A phenylalanine on one strand of the target, a serine aminopeptidase S33 domain-containing protein from Pentapetalae, lies where a strand and a helix of a 94-residue minibinder come together. All structures and effects on binding described here are computed predictions, not measurements.

Target sequence: MVKKLVGLLHDTGSNDIVILCHGLCSTKEDDVMVNIAKALEKEGISVFRFDFAGNGESEGSFSFGNYWREADDLRAVIEHFRGATPSRGVSAILGHSKGAGVVLLYASKYQDISTVFNVSGRYDLNKGLEERAGKNFYGKDRTRWIH

Starting binder: QSRRARLFIDPDRNVPVLGEDGEDFFDDADEDVKIEIDPEKKELRIGDKVYRAKRRKFGIPEPVPIFGNEDAPPTIILIFQDDLDPDDIARALL

Modelled complex:
């Protein structure tokens, strides 16, 4: 059974939209999602940020895995906008952390989105400076896929 | 100028499961999927499959064109791995 999904559309009136995909143990309200949405919105780019099934306000149960199922959640979101009246295209998809892997799986399976953003950078440090031994380690030299 | 709208999406009403071999992309397979990217080699590995892209030069995070062929443009993959500046996302789209 396919789960109902909830998201927030930042509608600037542009024809195309960009879709943002959150990471593990996260939601559409994560600072990375919100800050990217605001930056795009400021430039007149419409943005949709949504909760994968099992997260936030969307139906379902949380799981550490389900990468391909989350790619299909993303497919449902894209098809929703393409099927709207008037139809809206999706010019890019963006994923953070786990979501960065999901958008790559999506692109490999459906191959119908021209631009894919893979975002693995660190945004929010909850520890003090003395305990941020990995600042350069995490932010500068690591390229990692979330698995 | 811009508006915010909360949307509810019911996938059952919009997207039929297409005629893949009668087999859906089920959860058990998802738990074993390994995804690796090497930006320097322009390689993307998903399970046993390896995708390689032609090199390009740009003045922003170097795009990785993957999944294209001679007759179709590739998918452009942009990788952001350090301190994120959301304005760089916007610039890459403009």
């Amino acid at each position: 059974m396919v789960k109902k999904l909830v998201g927030l559309l930042h509608d600037t009136g542009s024809n195309d939209i960009v879709i943002l995909c959150h990471g593990l143990c996260s939601t559409k309200e994560d600072d990375v999602m919100v800050n990217i949405a605001k930056a795009l919105e400021k430039e007149g780019i419409s943005v949709f940020r949504f909760d994968f099934a099992g997260n936030g306000e969307s139906e379902g149960s949380f799981s550490f895995g389900n990468y391909w199922r989350e790619a299909d959640d993303l497919r449902a979101v894209i098809e929703h906008f393409r099927g709207a009246t008037p139809s809206r295209g999706v010019s890019a998809i963006l994923g953070h952390s786990k979501g960065a892997g999901v958008v790559l799986l999506y692109a490999s399976k459906y191959q119908d989105i021209s631009t894919v953003f893979n975002v693995s950078g660190r945004y929010d440090l909850n520890k003090g400076l003395e305990e941020r031994a990995g600042k350069n380690f995490y932010g500068k030299d690591r390229t990692r896929w979330i698995h | 100028q811009s508006r915010r709208a909360r949307l509810f999406i019911d996938p059952d009403r919009n997207v039929p499961v297409l005629g893949e071999d009668g087999e859906d992309f089920f959860d058990d397979a998802d738990e074993d999927v390994k995804i690796e990217i090497d930006p320097e080699k322009k390689e993307l590995r998903i399970g046993d499959k390896v995708y390689r892209a032609k090199r390009r030069k740009f003045g922003i995070p170097e795009p990785v064109p993957i999944f294209g062929n001679e007759d179709a443009p590739p998918t452009i993959i942009l990788i952001f791995q350090d301190d994120l500046d959301p304005d760089d996302i916007a610039r890459a789209l403009l």

That residue, F117, initially touches binder L78, F80, I89, A92 and L93. Binder residues 76 to 80 form backbone hydrogen bonds along the target segment that carries it, while residues 3 to 9 pair with the target strand from L5 to D11. Binder V33, I35 and I46 gather around L105 on a target helix. Each variant alters the baseline, the best binder so far, and its changes carry forward only if it improves on that design.

The first variant changes I to A at position 37, a strand residue resting against target W145. The binder bearing it is predicted to engage the target about as tightly as the baseline does, so I37 stays. The pose shifts and A37 meets target Y123, which may offset contacts lost nearby at target G101 and L105.

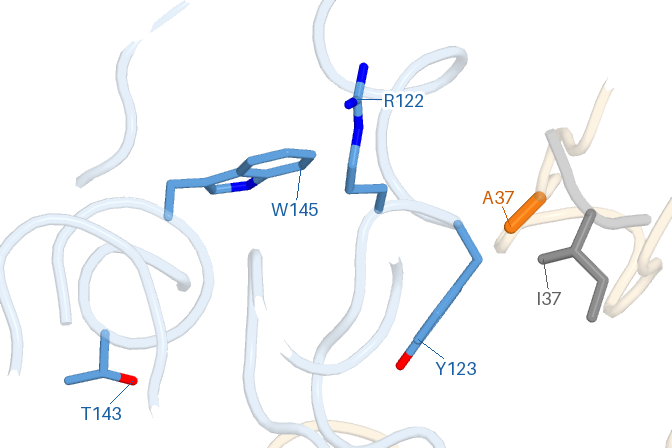
I to A at position 37, with the old side chain gray, the new one orange, and target residues, including Y123 and W145, blue. Here and below, any dashes link polar atoms that lie close in one sampled model; the description keeps to bonds found in a majority of the models.

The next variant combines D to Y at position 38, which has no stable partner, with L to F at position 93, which sits against target L40, I45 and F117. The predicted outcome is a loss, and no reliable pose emerges. The ring may be too bulky for the leucine's pocket, although the tyrosine could also be responsible.

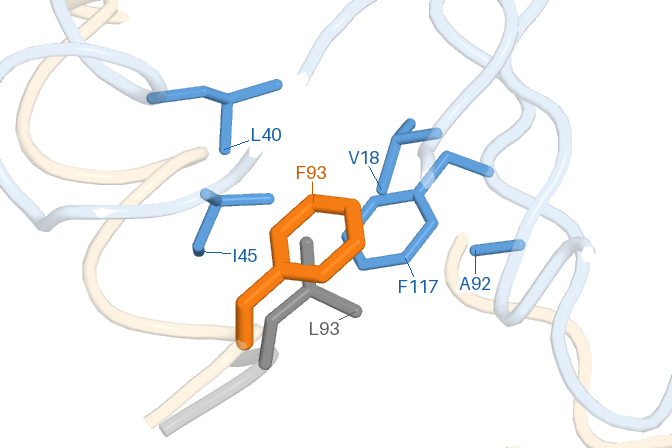
L to F at position 93, near target L40, I45 and F117.

F to V at position 80 shrinks a side chain touching target F117 and V119, while L to D at position 94 replaces one touching target E43. With both adopted, the binder is expected to bind more loosely. Its placement is uncertain, but repulsion between the new aspartate and E43 is a plausible contributor.

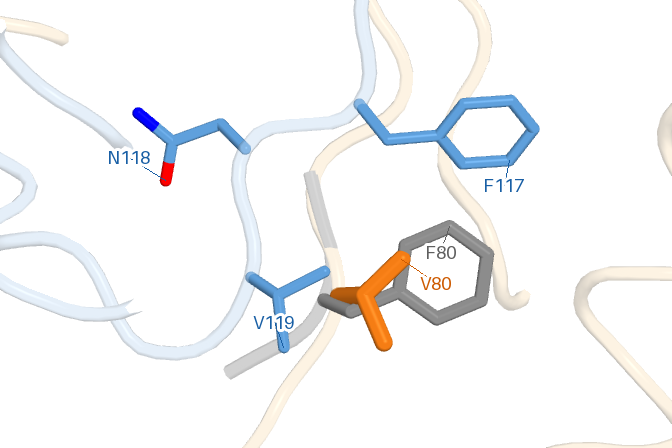
F to V at position 80, beside target F117, N118 and V119.

F to H at position 67 alters a contact with target A107, S108 and Q111, and A to Q at position 90 enlarges a residue grazing target A39, L40 and E43. This binder is predicted to engage less tightly than the baseline, without a dependable pose. Both changes add polarity where nonpolar packing may be preferred.

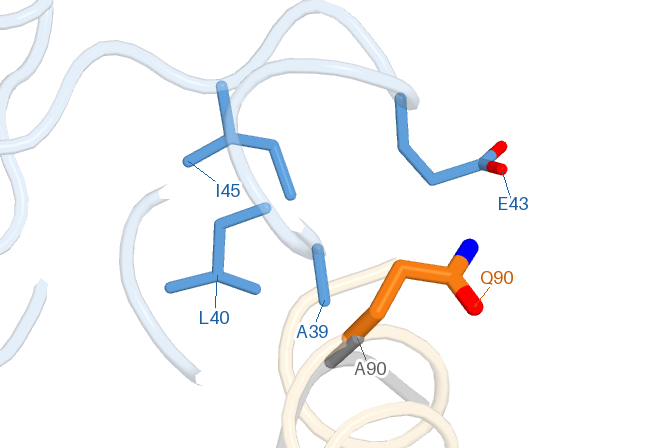
A to Q at position 90, among target A39, L40, E43 and I45.

D to S at position 12, beside target V2, accompanies L to R at position 93, in the pocket of target L40, I45 and F117. The computed result is weaker engagement, with the geometry unresolved. Burying a charge among these hydrocarbon side chains is probably costly, though the arginine is not tested alone.

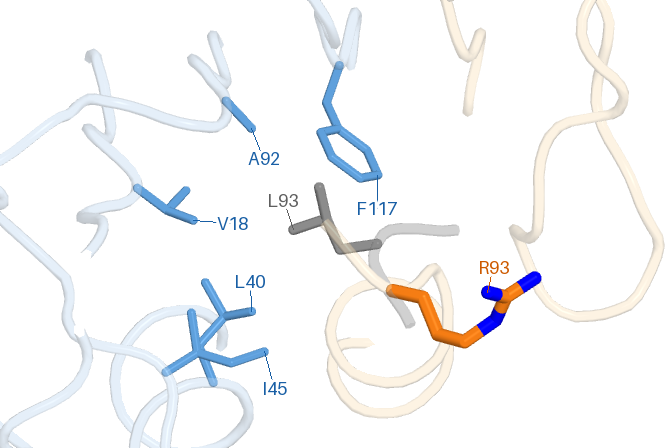
L to R at position 93, near target L40, I45 and F117.

I to S at position 77 replaces a strand residue touching target L104, and P to I at position 86 replaces a helix residue touching target N35 and I36. Together they loosen predicted binding and leave the pose in doubt. Serine offers less nonpolar surface, and removing proline may alter how the helix begins.

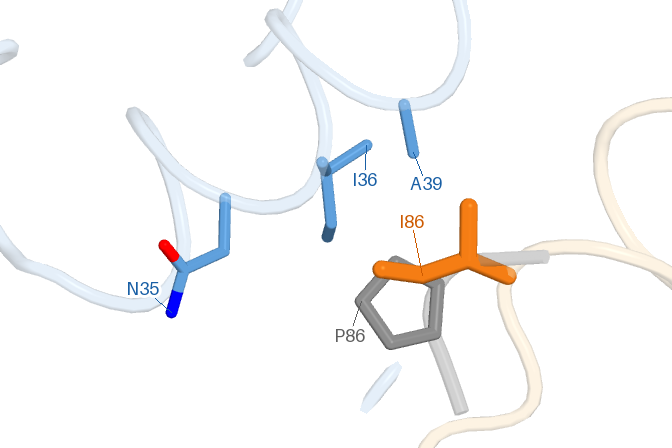
P to I at position 86, beside target N35, I36 and A39.

I to P at position 76, whose backbone bonds to target S114 and V116, comes with D to M at position 82, on the fringe of target G121 and R122. The binder is predicted to engage less tightly and cannot be placed reliably. Proline lacks the amide hydrogen used in strand pairing, which makes it a likely contributor.

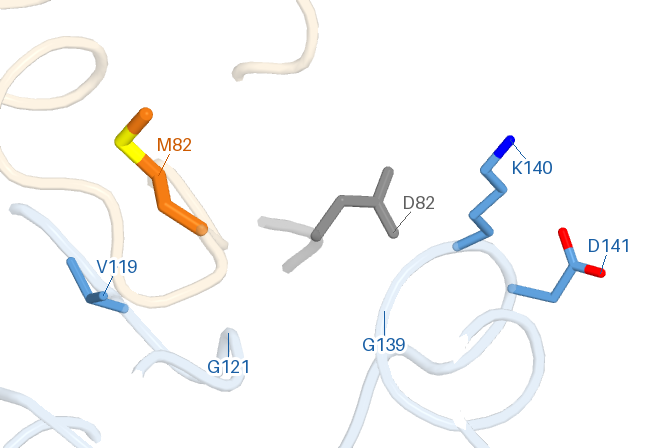
D to M at position 82, with the variant laid onto the earlier pose near target V119 and G121.

L to M at position 44, which only brushes target L104, is paired with F to A at position 80, removing the ring that meets target F117 and V119. The modelled outcome is a loss, with no trustworthy structure. Reduced packing at 80 or a disturbance from the flexible methionine could account for it.

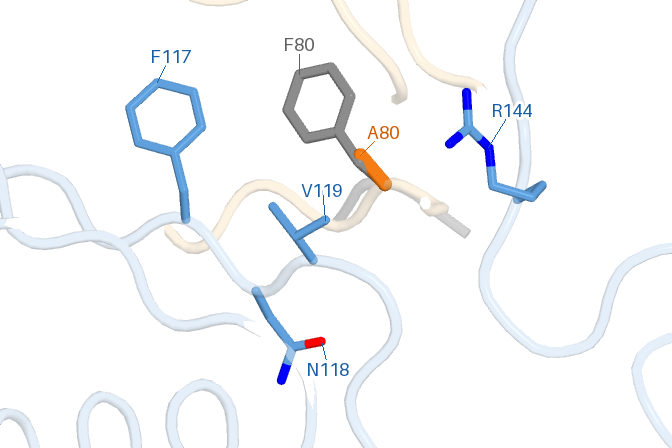
F to A at position 80, near target F117, V119 and R144.

E to A at position 36, at the edge of target W145, joins I to R at position 89, which contacts target L40, L94 and F117. Once these are made, the binder is expected to hold more loosely, in an uncertain orientation. The hydrophobic surroundings of position 89 probably offer little compensation for a charge.

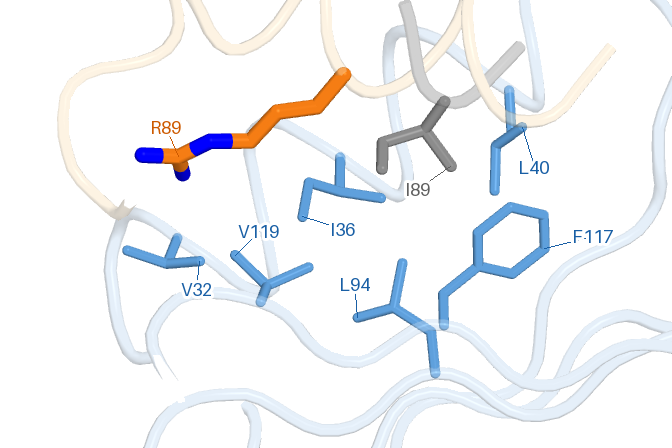
I to R at position 89, among target I36, L40, L94 and F117.

S to R at position 2 replaces a residue touching target T12 and E41, and R to N at position 4 replaces one that hydrogen-bonds to target H10 and forms a salt bridge with E41. Predicted engagement roughly matches the baseline, so neither is kept. Binder N4 makes only glancing contact, but R2 lies against E41 and bonds to its backbone, perhaps balancing the loss.

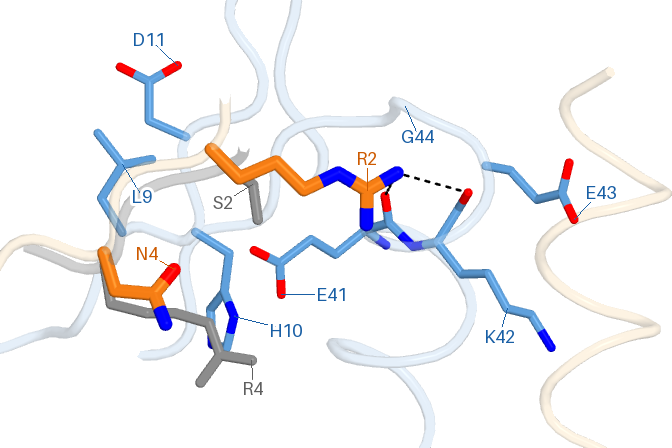
S to R at position 2 and R to N at position 4, near target H10, D11 and E41.

I to L at position 37 moves the branch point of the side chain against target W145. The predicted outcome is an improvement, and this variant becomes the baseline. L37 keeps that contact while the pose shifts: binder I35 reaches target Y123, binder D10 forms a salt bridge with target K4, and binder D82 bonds to target H96. Leucine's shape appears to allow better seating overall, although binder L84 loses contacts.

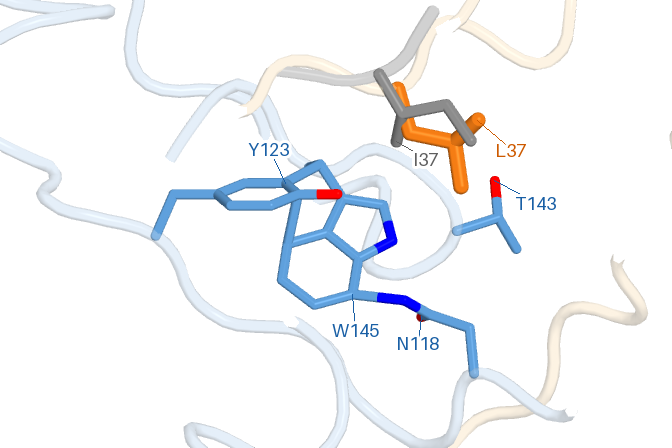
I to L at position 37, beside target Y123 and W145.

E to F at position 31, a loop residue without a steady partner, is combined with F to A at position 80, against target F117 and V119. With both adopted, the binder is predicted to bind more tightly and becomes the baseline. In a shifted pose, F31 lies on target Y67 and L105, while A80 retains the backbone bonds to target N118 and S120. Since A80 also appeared in a losing pair, the new aromatic contact is a plausible source of the gain, but it is not isolated.

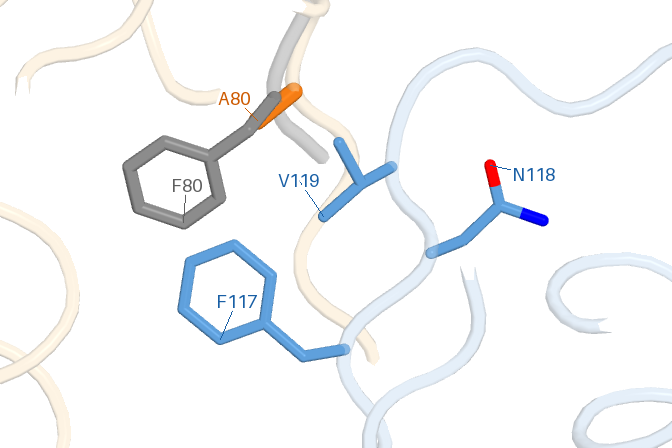
F to A at position 80, beside target F117, N118 and V119.

R to H at position 6 replaces the salt-bridge partner of target E57, and R to Y at position 56 alters a loop residue with no lasting contact. This binder is modelled as engaging less tightly than the baseline. H6 touches target K4, Y56 finds no partner, and binder S2 leaves target T12 and E41 as the pose moves. The missing charge pair may have helped position the first strand.

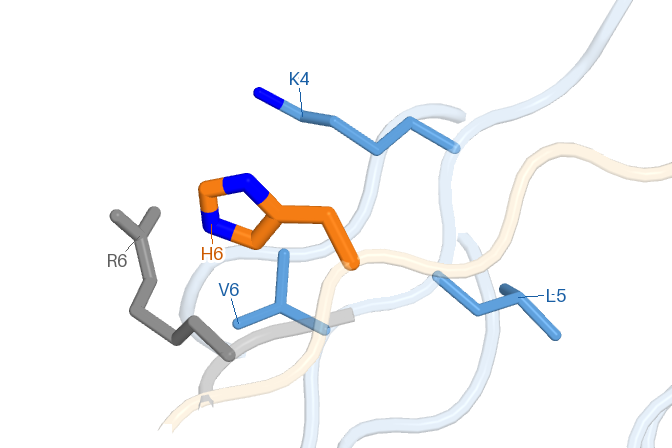
R to H at position 6, with the old binder laid onto the new pose beside target K4, L5 and V6.

I to L at position 89, now against target I36 and F117, comes with A to W at position 90, against target A39 and L40. The computed outcome is a large loss, and no credible pose remains. Tryptophan may not fit between the closely apposed helices, though leucine's different shape could contribute.

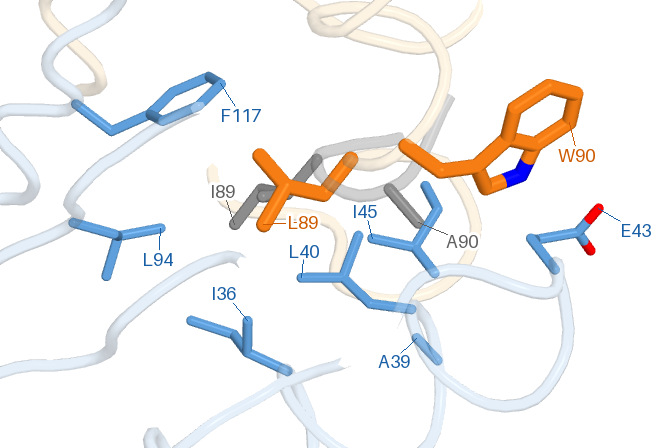
I to L at position 89 and A to W at position 90, near target I36, A39, L40 and F117.

A to Q at position 72, which has no stable contact, accompanies D to E at position 82, which hydrogen-bonds to target H96 and S120. With these changes, predicted binding tightens, and both enter the baseline. Neither new residue holds on to the target. Instead, the strand pairing slips by one residue, so binder T75 and I77 replace I76 and L78 in bonding to target V116, and I77 meets target F117. This register may fit better, but the contacts do not explain how the changes produce it.

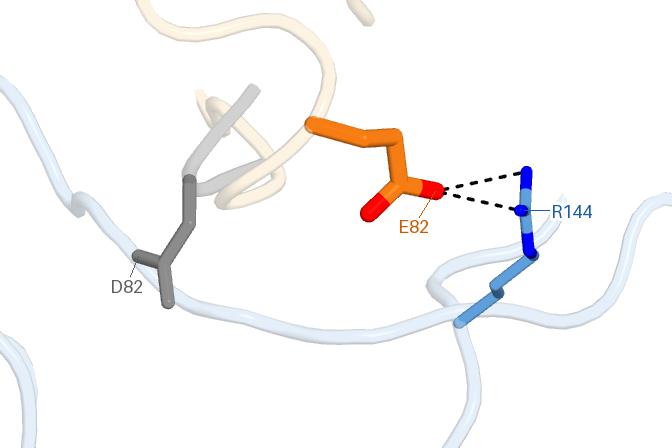
D to E at position 82, with the old binder laid onto the new pose and target R144 shown.

E to R at position 23, which lacks a regular partner, is paired with D to P at position 32, which hydrogen-bonds to target W68. The binder bearing both is predicted to engage more tightly and becomes the baseline. R23 makes no steady contact, whereas P32 nestles against target Y67, W68 and L105, as binder D30 and V33 give up contacts with W68. Proline may suit this aromatic patch and stiffen the loop, although an effect of the charge reversal cannot be excluded.

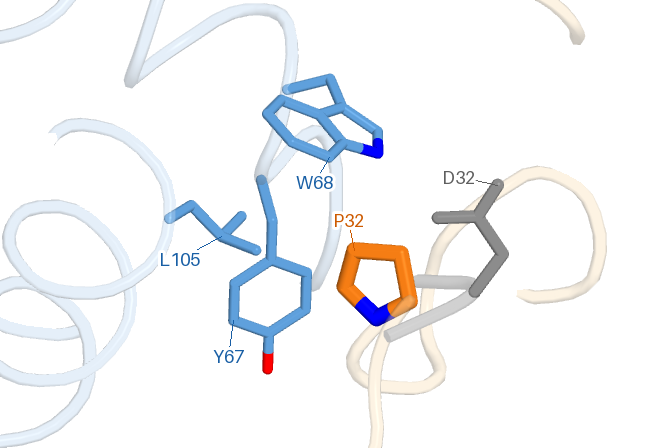
D to P at position 32, beside target Y67, W68 and L105.

V to T at position 33, against target L105, joins A to F at position 80, which now only skims target S120. The predicted outcome is a large loss. T33 loses its contact, the pose shifts, and F80 resumes its original packing on target F117 and V119 and its backbone bonds to N118 and S120. It may compete with binder I79, which holds that site in the baseline, while threonine's hydroxyl may unsettle the nonpolar loop.

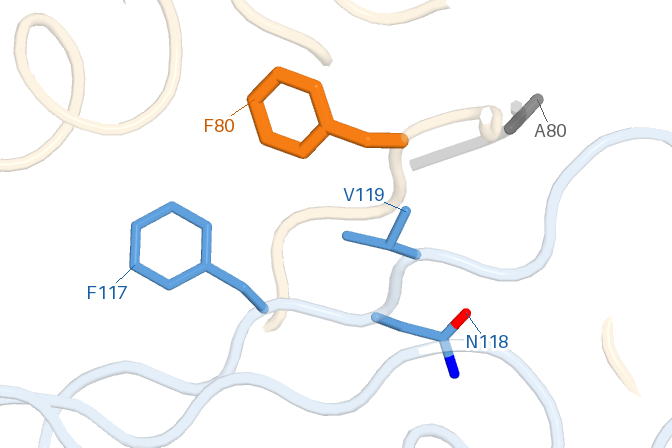
A to F at position 80, with the old binder laid onto the new pose beside target F117, N118 and V119.

I to T at position 79 alters the strand residue that covers target F117 and V119 and pairs with the backbone of N118 and S120. Once it is made, the binder is expected to bind far more loosely, with no reliable pose. Threonine is also branched and suits strands, so this single change points to a need for nonpolar bulk here.

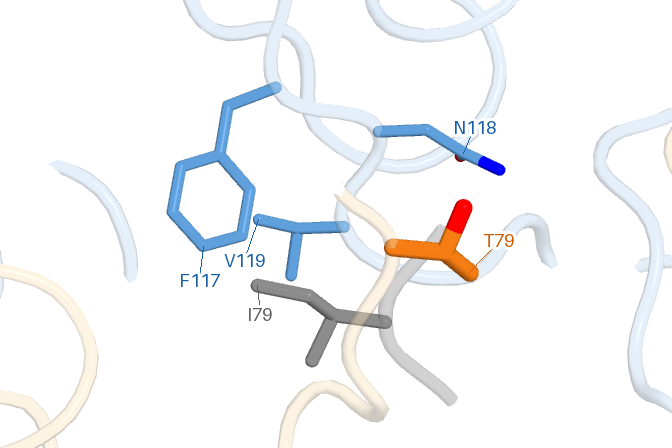
I to T at position 79, beside target F117, N118 and V119.

The best design overall carries R23, F31, P32, L37, Q72, A80 and E82, and its predicted binding is far better than that of the starting binder.

Final binder: QSRRARLFIDPDRNVPVLGEDGRDFFDDADFPVKIELDPEKKELRIGDKVYRAKRRKFGIPEPVPIFGNEDQPPTIILIAQEDLDPDDIARALL

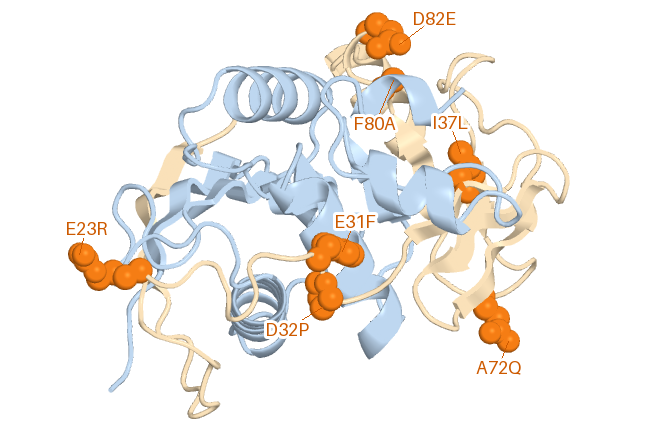
The final complex, with the target pale blue, the binder pale orange and side chains that differ from the start as orange spheres.

The predictions favor a binder that pairs with both target strands. Along one, binder positions 3 to 9 supply backbone bonds, with nonpolar L7 and I9 against target F48 and R6 opposite target E57, while positions 2 and 4 seem more tolerant. Along the other, positions 75, 77 and 79 supply the pairing, with isoleucines at 77 and 79 against target F117 and, in this register, apparently a small residue at 80. The favored loop presents an aromatic ring at 31 and proline at 32 to the patch of target Y67, W68 and L105, with valine at 33, and leucine at 37 lies against target Y123. The helix is best served by aliphatic residues at 89 and 93 and a small one at 90.

The clearest thing to avoid is a small polar side chain at 79. Paired changes also argue, less directly, against arginine at 89 or 93, bulky rings at 90 or 93, an acid beside target E43, and proline within the pairing strand.